How does a protein grip a surface that is both greasy and charged? The site in question, on a WxL domain-containing protein from an unclassified Agreia, has strands bearing aromatic and aliphatic side chains beside loops dotted with acids. A partner has to cover the hydrophobic parts while leaving the polar groups satisfied. Here that partner is a nanobody of 121 residues.

The target sequence: MSIAAVGALTLSVLGGSGFAAALDDPYGDEEVAVSVDIAEVEGPGALSMTVDGTTAALAETPGTPTTRLFSGSLPTVTVTDTRAPEDIPEGAFWYVLGSITDFSGDAAQPDIISADSFGWAPVLTEGDPGSVSAGDEVEPGEGFVDPEILSVAYDSAEIAPEGSWSANAGLTLKTGADVAPGKYTAQLTLSLFE

The starting nanobody: EVQLVESGGGLVQPGGSLRLSCAASGSIYSVINSAWYRQAPGKGRELVAGILQGVVTLYADSVKGRFTISRDNAKNTLYLQMNSLRPEDTAVYYCAFLLENLYTGREEYYWGQGTLVTVSS

In silico complex, binder last:
């Protein structure tokens, strides 16, 4: 049995306006970030995914008289492949898909329907673009009915020696000018498939 | 055993169209990914188009806007509609299915034997 590394990480996407200023840390503040990448523990290698954050905040940007726009960034998604090429099936590729729920408000506002309002623009941030492609841009209203591609490798066995590749995406929420105010959240799920 | 049989290749002039078919026979229908690949003489095999998780389509940049992949689940047949063909599309075209074996849980790629497409004046 080939062990397919299927990773799903849920990312909360926050829409709305407002932020708080961070305090300066002037004099030798040391923090140790502790993370764990829980991959399959077997065989000589694995295909796995990590995401470098659990939330993305959207902030309002200039819109039009009839639309409001909110923008942010997807945390960076890194795919790692430590498999030997001979353990990867001929013709295999891997891909990361994203899906998102509708945005729910915190005060009984009508939901913001993601298929009408949400979009993203995937971009590769690390790795050879000849080996891994970012998914196509999805304008608000053009997708997120079915999952959308963040990144894809067309020949997993050939590129496995490269080891890792990273992508993120610009995020966009586009609403009507009459959107009810409040704090809205949605859950964006990233899944790695082979 | 699962067998994939391609058809629809042939000789066509530049600007013409062909429709490739790939019929699957056998007993396992849990199709995870399905795809068309091509291999031109003296070159490596490259992905042309795929259907991922049954719903997500993808295309190589060189064929976007000209080729359309589709699948008829009732006939267990994968299609590739090729329009606006160019000499550079000349290749042997292969279909491939990633199937989950329902007894063992293993995922395995199955390949057709190929169908030749020649685009020439």
């Amino acid at each position: 049995m080939s062990i397919a590394a299927v990773g799903a990480l849920t990312l909360s996407v926050l829409g709305g306006s407002g932020f708080a200023a961070a305090l300066d840390d002037p004099y030798g503040d040391e923090e140790v970030a502790v993370s764990v990448d829980i991959a399959e523990v077997e065989g000589p290698g694995a295909l796995s995914m990590t995401v470098d954050g659990t939330t993305a905040a959207l902030a309002e940007t200039p819109g039009t008289p009839t639309t409001r726009l909110f923008s942010g960034s997807l945390p960076t998604v890194t795919v790692t492949d430590t498999r030997a090429p001979e353990d990867i099936p001929e013709g295999a590729f891997w891909y990361v898909l994203g899906s998102i729920t509708d945005f729910s408000g915190d005060a009984a506002q009508p939901d913001i329907i993601s298929a009408d309002s949400f979009g993203w623009a995937p971009v590769l941030t690390e790795g050879d673009p000849g080996s891994v492609s970012a998914g196509d841009e999805v304008e608000p209203g053009e997708g997120f009915v079915d999952p959308e591609i963040l990144s894809v490798a067309y020949d997993s066995a050939e590129i496995a020696p490269e080891g890792s590749w990273s992508a993120n995406a610009g995020l966009t929420l586009k609403t009507g000018a009459d959107v009810a105010p409040g704090k809205y959240t949605a859950q964006l799920t990233l899944s790695l498939f082979e | 055993e699962v067998q994939l049989v391609e058809s629809g290749g042939g000789l066509v002039q530049p600007g013409g169209s062909l429709r490739l078919s790939c019929a699957a026979s056998g007993s396992i229908y849990s199709v995870i990914n399905s795809a068309w690949y091509r291999q031109a003489p003296g070159k490596g095999r490259e992905l042309v188009a795929g259907i991922l998780q049954g719903v997500v389509t993808l295309y190589a940049d060189s064929v976007k806007g000209r080729f359309t992949i589709s699948r008829d689940n009732a006939k267990n047949t994968l299609y590739l509609q090729m329009n606006s063909l160019r000499p550079e599309d000349t290749a042997v075209y292969y279909c491939a299915f990633l199937l989950e074996n329902l007894y063992t849980g293993r995922e395995e790629y199955y390949w057709g034997q190929g169908t030749l497409v020649t685009v020439s004046s």

Every structure and binding outcome described here is computed by a structure prediction model, not measured. Residues are numbered sequentially along each chain, without an antibody numbering scheme.

At the start, the nanobody's CDR2 loop lies across the target's F93, Y95, L97, I149 and Y154, while framework residues R45 and K64 form salt bridges with the target's E90 and D136. Each candidate is built from, and compared with, the best design so far: the incumbent. All substitutions are in the nanobody.

The first candidate combines L58D in CDR2 with G105I in CDR3, and is predicted to weaken binding. L58 rests against the target's I149 and Y154. Aspartate keeps the I149 contact and hydrogen-bonds to Y154, but sits near the target's D136, where like charges may repel. Position 105 has no lasting contact either way, though its share of the loss cannot be separated.

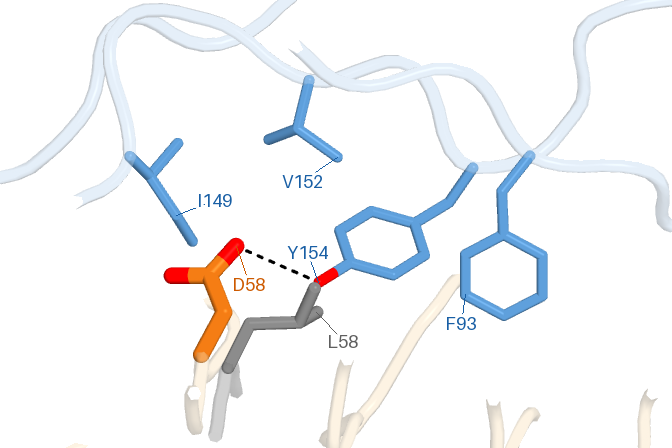
L58D beside the target's F93, I149, V152 and Y154, with the old side chain in gray, the new one in orange and target residues in blue. Only one of the repeated predictions is pictured each time, with dashes for its possible hydrogen bonds; the text counts only contacts that most of the models share.

With N33D in CDR1, predicted binding is improved. Asparagine touches the target's F93 and Y95 and hydrogen-bonds to Y95; aspartate gives up F93 but keeps both interactions with the tyrosine. A carboxylate may be the better acceptor for that hydroxyl. N33D joins the incumbent.

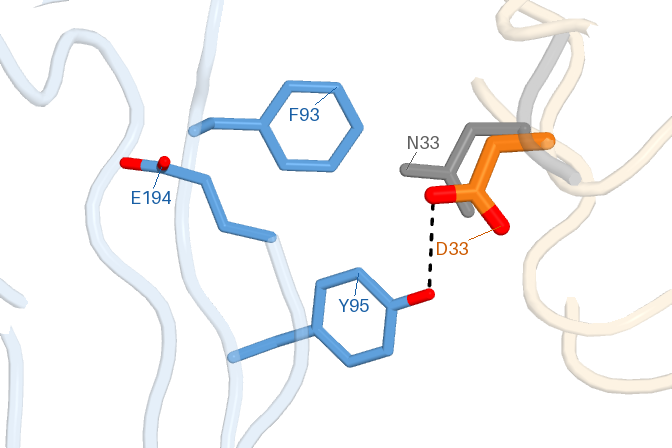
N33D with the target's F93, Y95 and E194.

Two CDR3 substitutions, E107P and Y109V, leave predicted binding essentially unchanged. E107 only grazes the target's E194, while Y109 leans on its P89 and A92. Neither replacement holds a contact, which suggests that these particular interactions are dispensable. The incumbent stays.

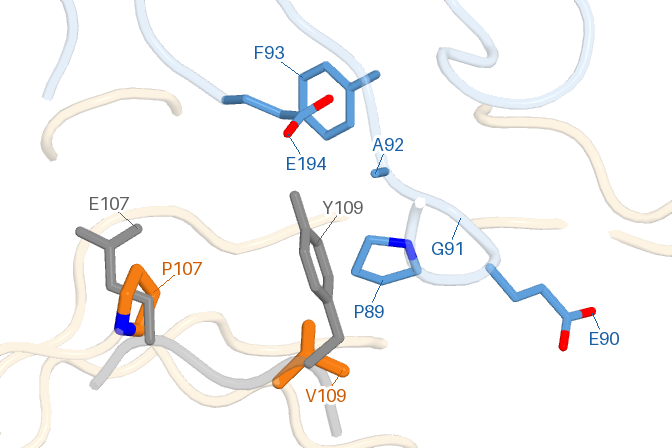
Y109V and E107P with the target's P89 to F93 and E194.

Pairing L58Y with E107K also leaves computed binding about level. Tyrosine keeps leucine's contacts with the target's I149 and V152, and trades Y154 for a hydrogen bond to S133. K107 reaches the target's S2. Smaller gains and losses elsewhere bring no net benefit, and neither substitution is kept.

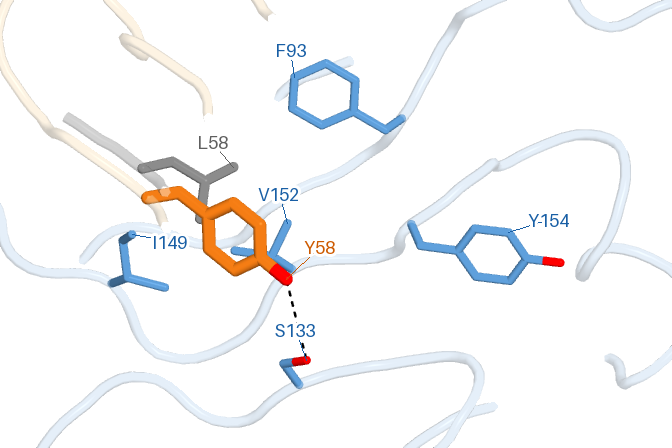
L58Y among the target's F93, S133, I149, V152 and Y154.

When L52G and V56W arrive together in CDR2, computed binding goes down sharply. In the incumbent, L52 covers the target's F93 and Y95, and V56 nestles among L97, P147 and I149. The candidate cannot be placed reliably on the target. Removing one hydrophobic side chain and greatly enlarging another could each spoil the fit.

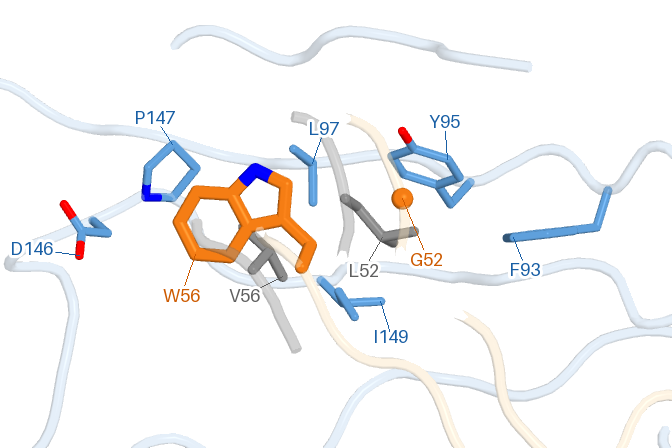
V56W and L52G with the target's F93, Y95, L97, P147 and I149.

V55A with L58I is predicted to weaken binding. Alanine still meets the target's D146, as valine does. Isoleucine retains I149 and V152 but loses Y154, and the nanobody's Y37 no longer lies against the target's G91. Moving the side chain's branch closer to the backbone may cost position 58 some reach, although V55A could contribute too.

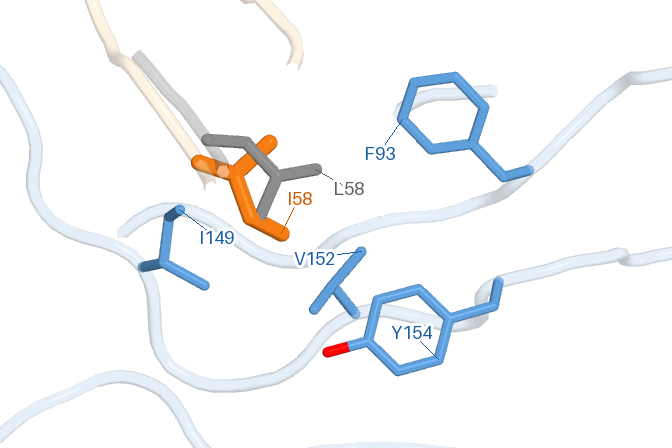
L58I with the target's F93, I149, V152 and Y154.

Next come D33T in CDR1 and Y59R in CDR2, and computed binding goes up. Threonine exchanges the aspartate's interactions with the target's Y95 for contact with F93, a ring that suits its methyl group. Position 59 only brushes the target's Y154, before and after. A hydrogen bond from position 33 thus appears optional, but neither substitution can claim the gain alone. Both enter the incumbent.

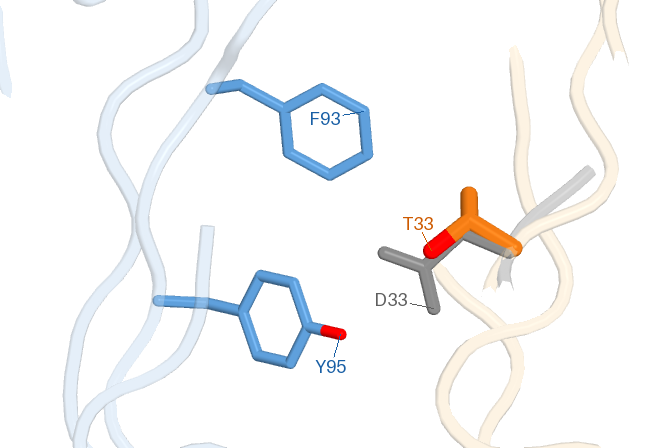
D33T next to the target's F93 and Y95.

Y109H, on its own, greatly reduces predicted binding. Tyrosine sits against the target's A92, whereas histidine merely skims P89 and E90, and the nanobody's L58 loses the target's F93. Since the earlier candidate with valine here also loses A92 without a net penalty, that missing contact does not explain so large a drop.

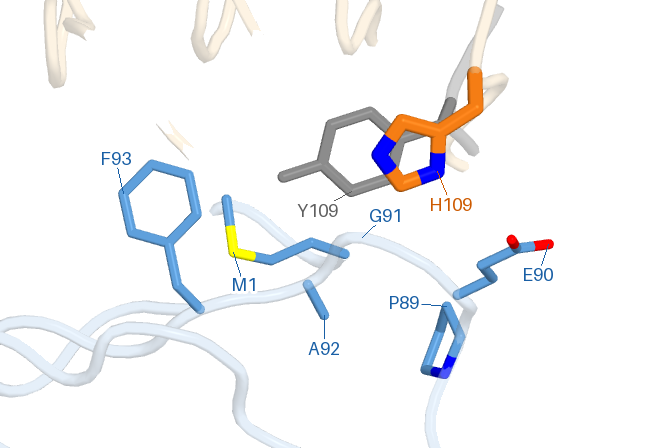
Y109H near the target's M1 and P89 to F93.

For L52F with E107D, predicted binding is again much reduced. Phenylalanine adds the target's I149 and V152 to leucine's F93 and Y95, and D107 hydrogen-bonds to the backbone of the target's M1 and S2. But the nanobody shifts, with its Y37 leaving the target's G91 and its L47 leaving F93. The new contacts seem to come at the expense of the original seating.

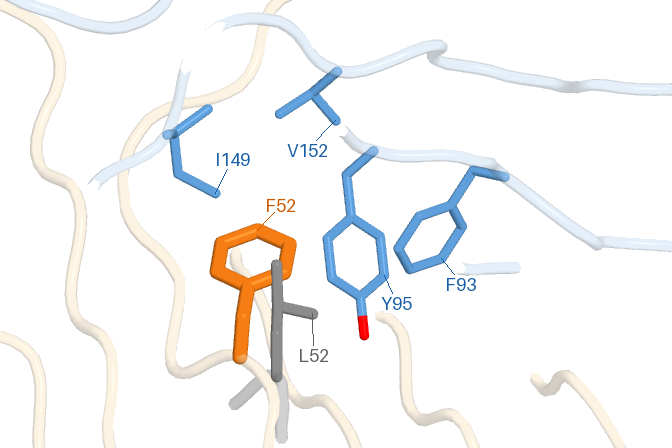
L52F with the target's F93, Y95, I149 and V152.

L58W together with L98N in CDR3 lowers computed binding. Tryptophan keeps the target's I149, V152 and Y154 but misses F93, which leucine reaches in this incumbent. N98 turns a glancing contact with the target's E194 into a hydrogen bond to its backbone. That bond and several neighboring gains do not compensate, and the contacts leave the cause uncertain.

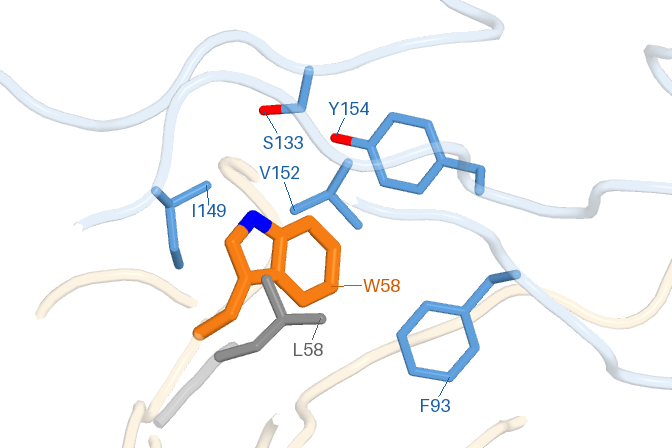
L58W among the target's F93, S133, I149, V152 and Y154.

The combination of V56F and L58I is predicted to weaken binding severely. F56 holds the target's L97 and P147 but loses I149, while I58 holds F93 and Y154 but loses I149 and V152. The nanobody's V55 also parts from the target's D146. Both replacements are hydrophobic, so the problem is probably shape.

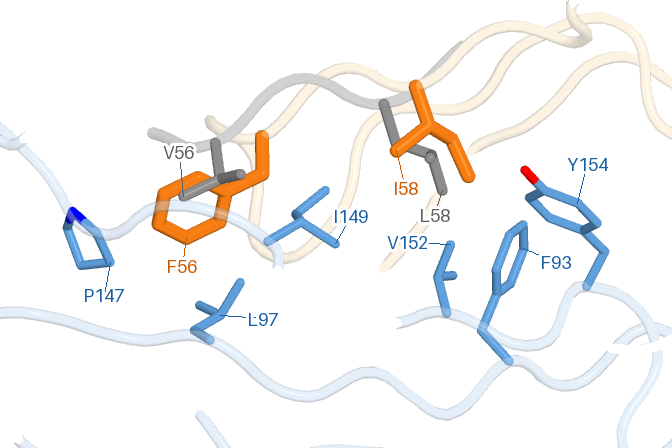
L58I and V56F with the target's F93, L97, P147, I149, V152 and Y154.

A lone CDR2 substitution, Q53Y, sends computed binding far down. Glutamine hydrogen-bonds to the target's Y95 and rests on F193. Tyrosine keeps F193 and adds L97, but bonds to Y95 through its backbone, and the nanobody's L58 slips off the target's F93. A slim, flexible polar side chain seems to suit this spot better than a rigid ring.

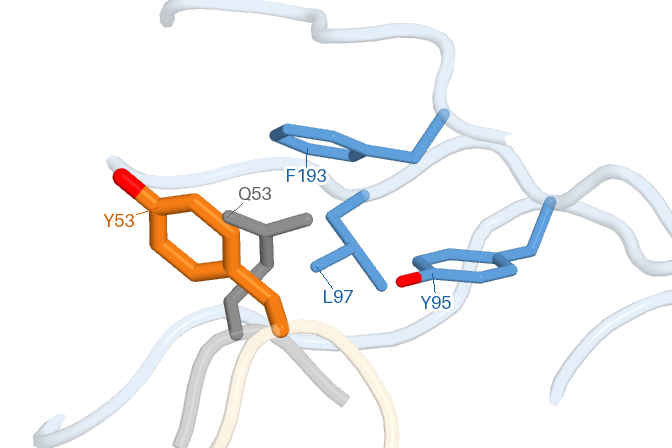
Q53Y beside the target's Y95, L97 and F193.

With L52F and Y109K, predicted binding is heavily reduced. The incumbent has L52 on the target's F93 and Y95 and Y109 on its A92, but the candidate yields no trustworthy arrangement to compare. L52F has now appeared in two steep declines, each time with a companion that could share the blame.

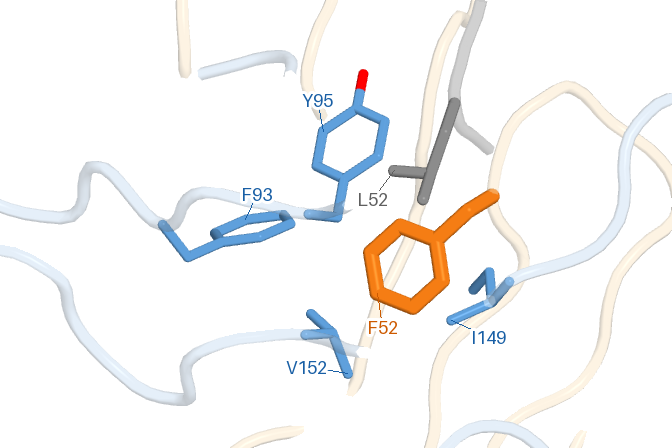
L52F with the target's F93, Y95, I149 and V152.

T33I plus Q53W is predicted to weaken binding drastically. T33 ordinarily meets the target's F93, and Q53 its Y95 and F193; after the substitutions, the position of the whole nanobody is uncertain. The result is consistent with position 53 disfavoring large rings, though the bulkier, less polar isoleucine may also matter.

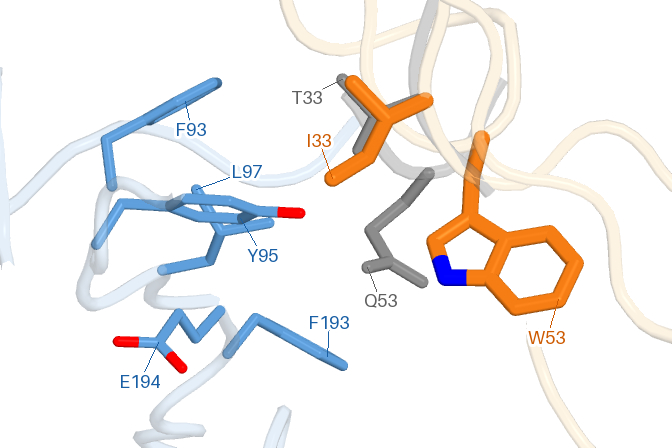
Q53W and T33I laid onto the incumbent's pose, with the target's F93, Y95, L97, F193 and E194.

Computed binding falls steeply for L58M with E107Y. Of leucine's partners on the target, F93, I149, V152 and Y154, methionine retains only the last. The nanobody moves, and Y107 lands on the target's Y95, L97 and I149, far from the glutamate's faint contact with E194. The new ring may be competing for the surface that CDR2 normally covers.

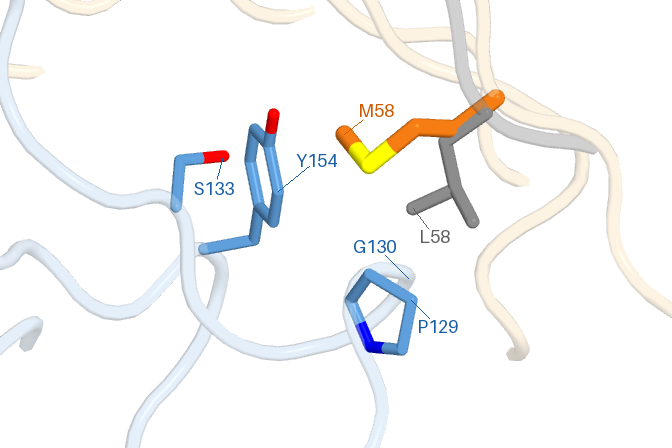
L58M with the target's P129, G130, S133 and Y154, the old nanobody laid onto the new pose.

R59Y, which restores the starting residue, is combined with Y109R and is predicted to strengthen binding. Where R59 only brushes the target's Y154, Y59 makes a backbone hydrogen bond to it. Position 109 moves from the target's A92 to G91, and the nanobody's T33 lets go of F93. Arginine may suit this acidic loop, but it shows no salt bridge, and the credit cannot be divided. Both substitutions pass into the incumbent.

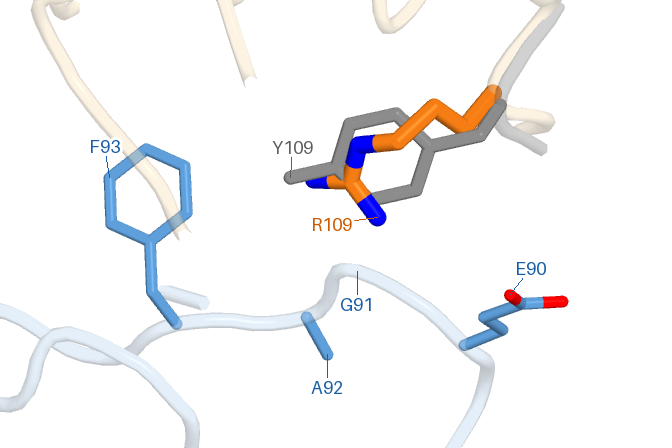
Y109R alongside the target's E90, G91, A92 and F93.

Under V56M and L58I, predicted binding is reduced. Methionine keeps the target's L97 and P147 but loses I149, and isoleucine holds only F93, dropping I149, V152 and Y154. The nanobody's T33 regains F93, to no net advantage. As with V56F and L58I, the decline coincides with both positions abandoning I149.

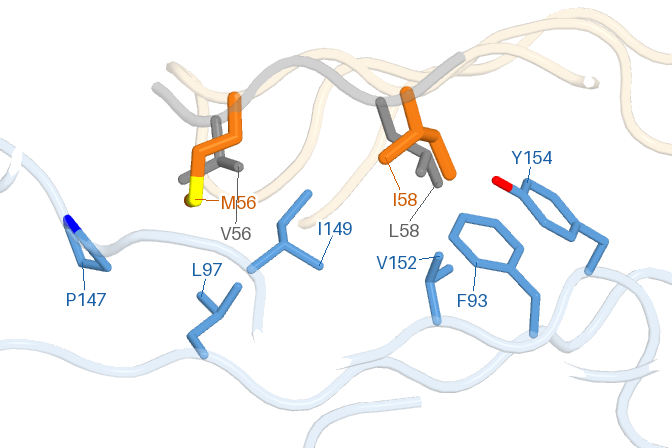
L58I and V56M with the target's F93, L97, P147, I149, V152 and Y154.

L52F by itself makes computed binding go down sharply. Phenylalanine meets the same target residues as leucine, F93 and Y95, yet the nanobody's L58 loses F93 while its Y37 picks that ring up. This substitution alone is therefore enough for a large predicted loss, perhaps because the extra bulk disturbs the fit around F93.

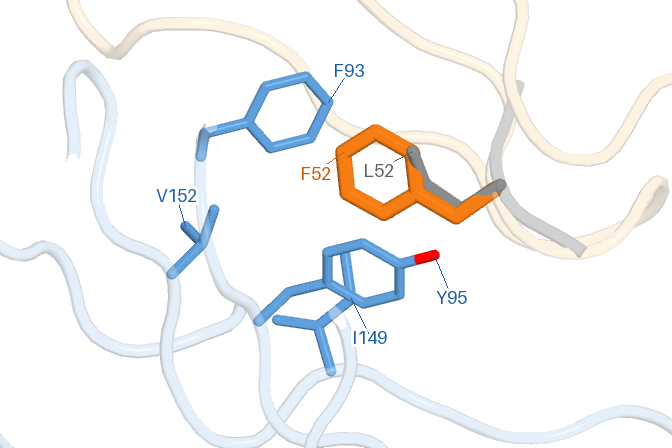
L52F against the target's F93, Y95, I149 and V152.

The best design overall is the incumbent formed by R59Y and Y109R. With position 59 back to tyrosine, it differs from the start only by N33T and Y109R. Its predicted binding is greatly improved over the start, and its interface is modelled with confidence.

Its sequence: EVQLVESGGGLVQPGGSLRLSCAASGSIYSVITSAWYRQAPGKGRELVAGILQGVVTLYADSVKGRFTISRDNAKNTLYLQMNSLRPEDTAVYYCAFLLENLYTGREERYWGQGTLVTVSS

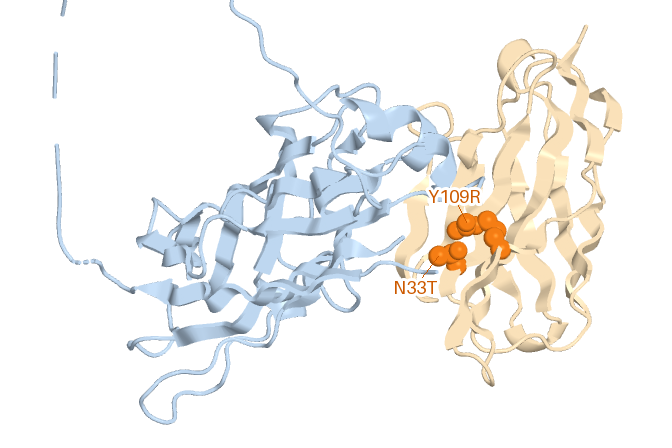
The final complex, with the target in pale blue, the nanobody in pale orange and the side chains that differ from the start as orange spheres.

What the predictions favor on this target is a close-fitting aliphatic center. The nanobody's L52 covers the target's F93 and Y95, V56 meets L97, P147 and I149, and L58 spans F93, I149, V152 and Y154, helped by framework L47. The evidence for leucine is firmest at 52. Positions 56 and 58 change only alongside other substitutions, but no such candidate improves predicted binding, and only the one with tyrosine at 58 holds level.

Around that center, the predictions favor glutamine at 53 for the target's Y95 and F193, and a small polar residue, threonine or aspartate, at 33. The best design also has polar links from the nanobody's Y37 to the backbone of the target's G91, R45 to E90, the Y59 backbone to Y154, D61 to S133 and K64 to D136, though the framework positions go untested. Arginine at 109, beside the target's G91, is favored in combination with Y59.

The predictions argue against aromatic rings at 52 and 53 and histidine at 109, and more tentatively against larger residues at 56 and an acid at 58. Extra contacts alone are a poor guide here: they repeatedly accompany lower computed binding when the existing fit around the target's F93 and I149 is disturbed.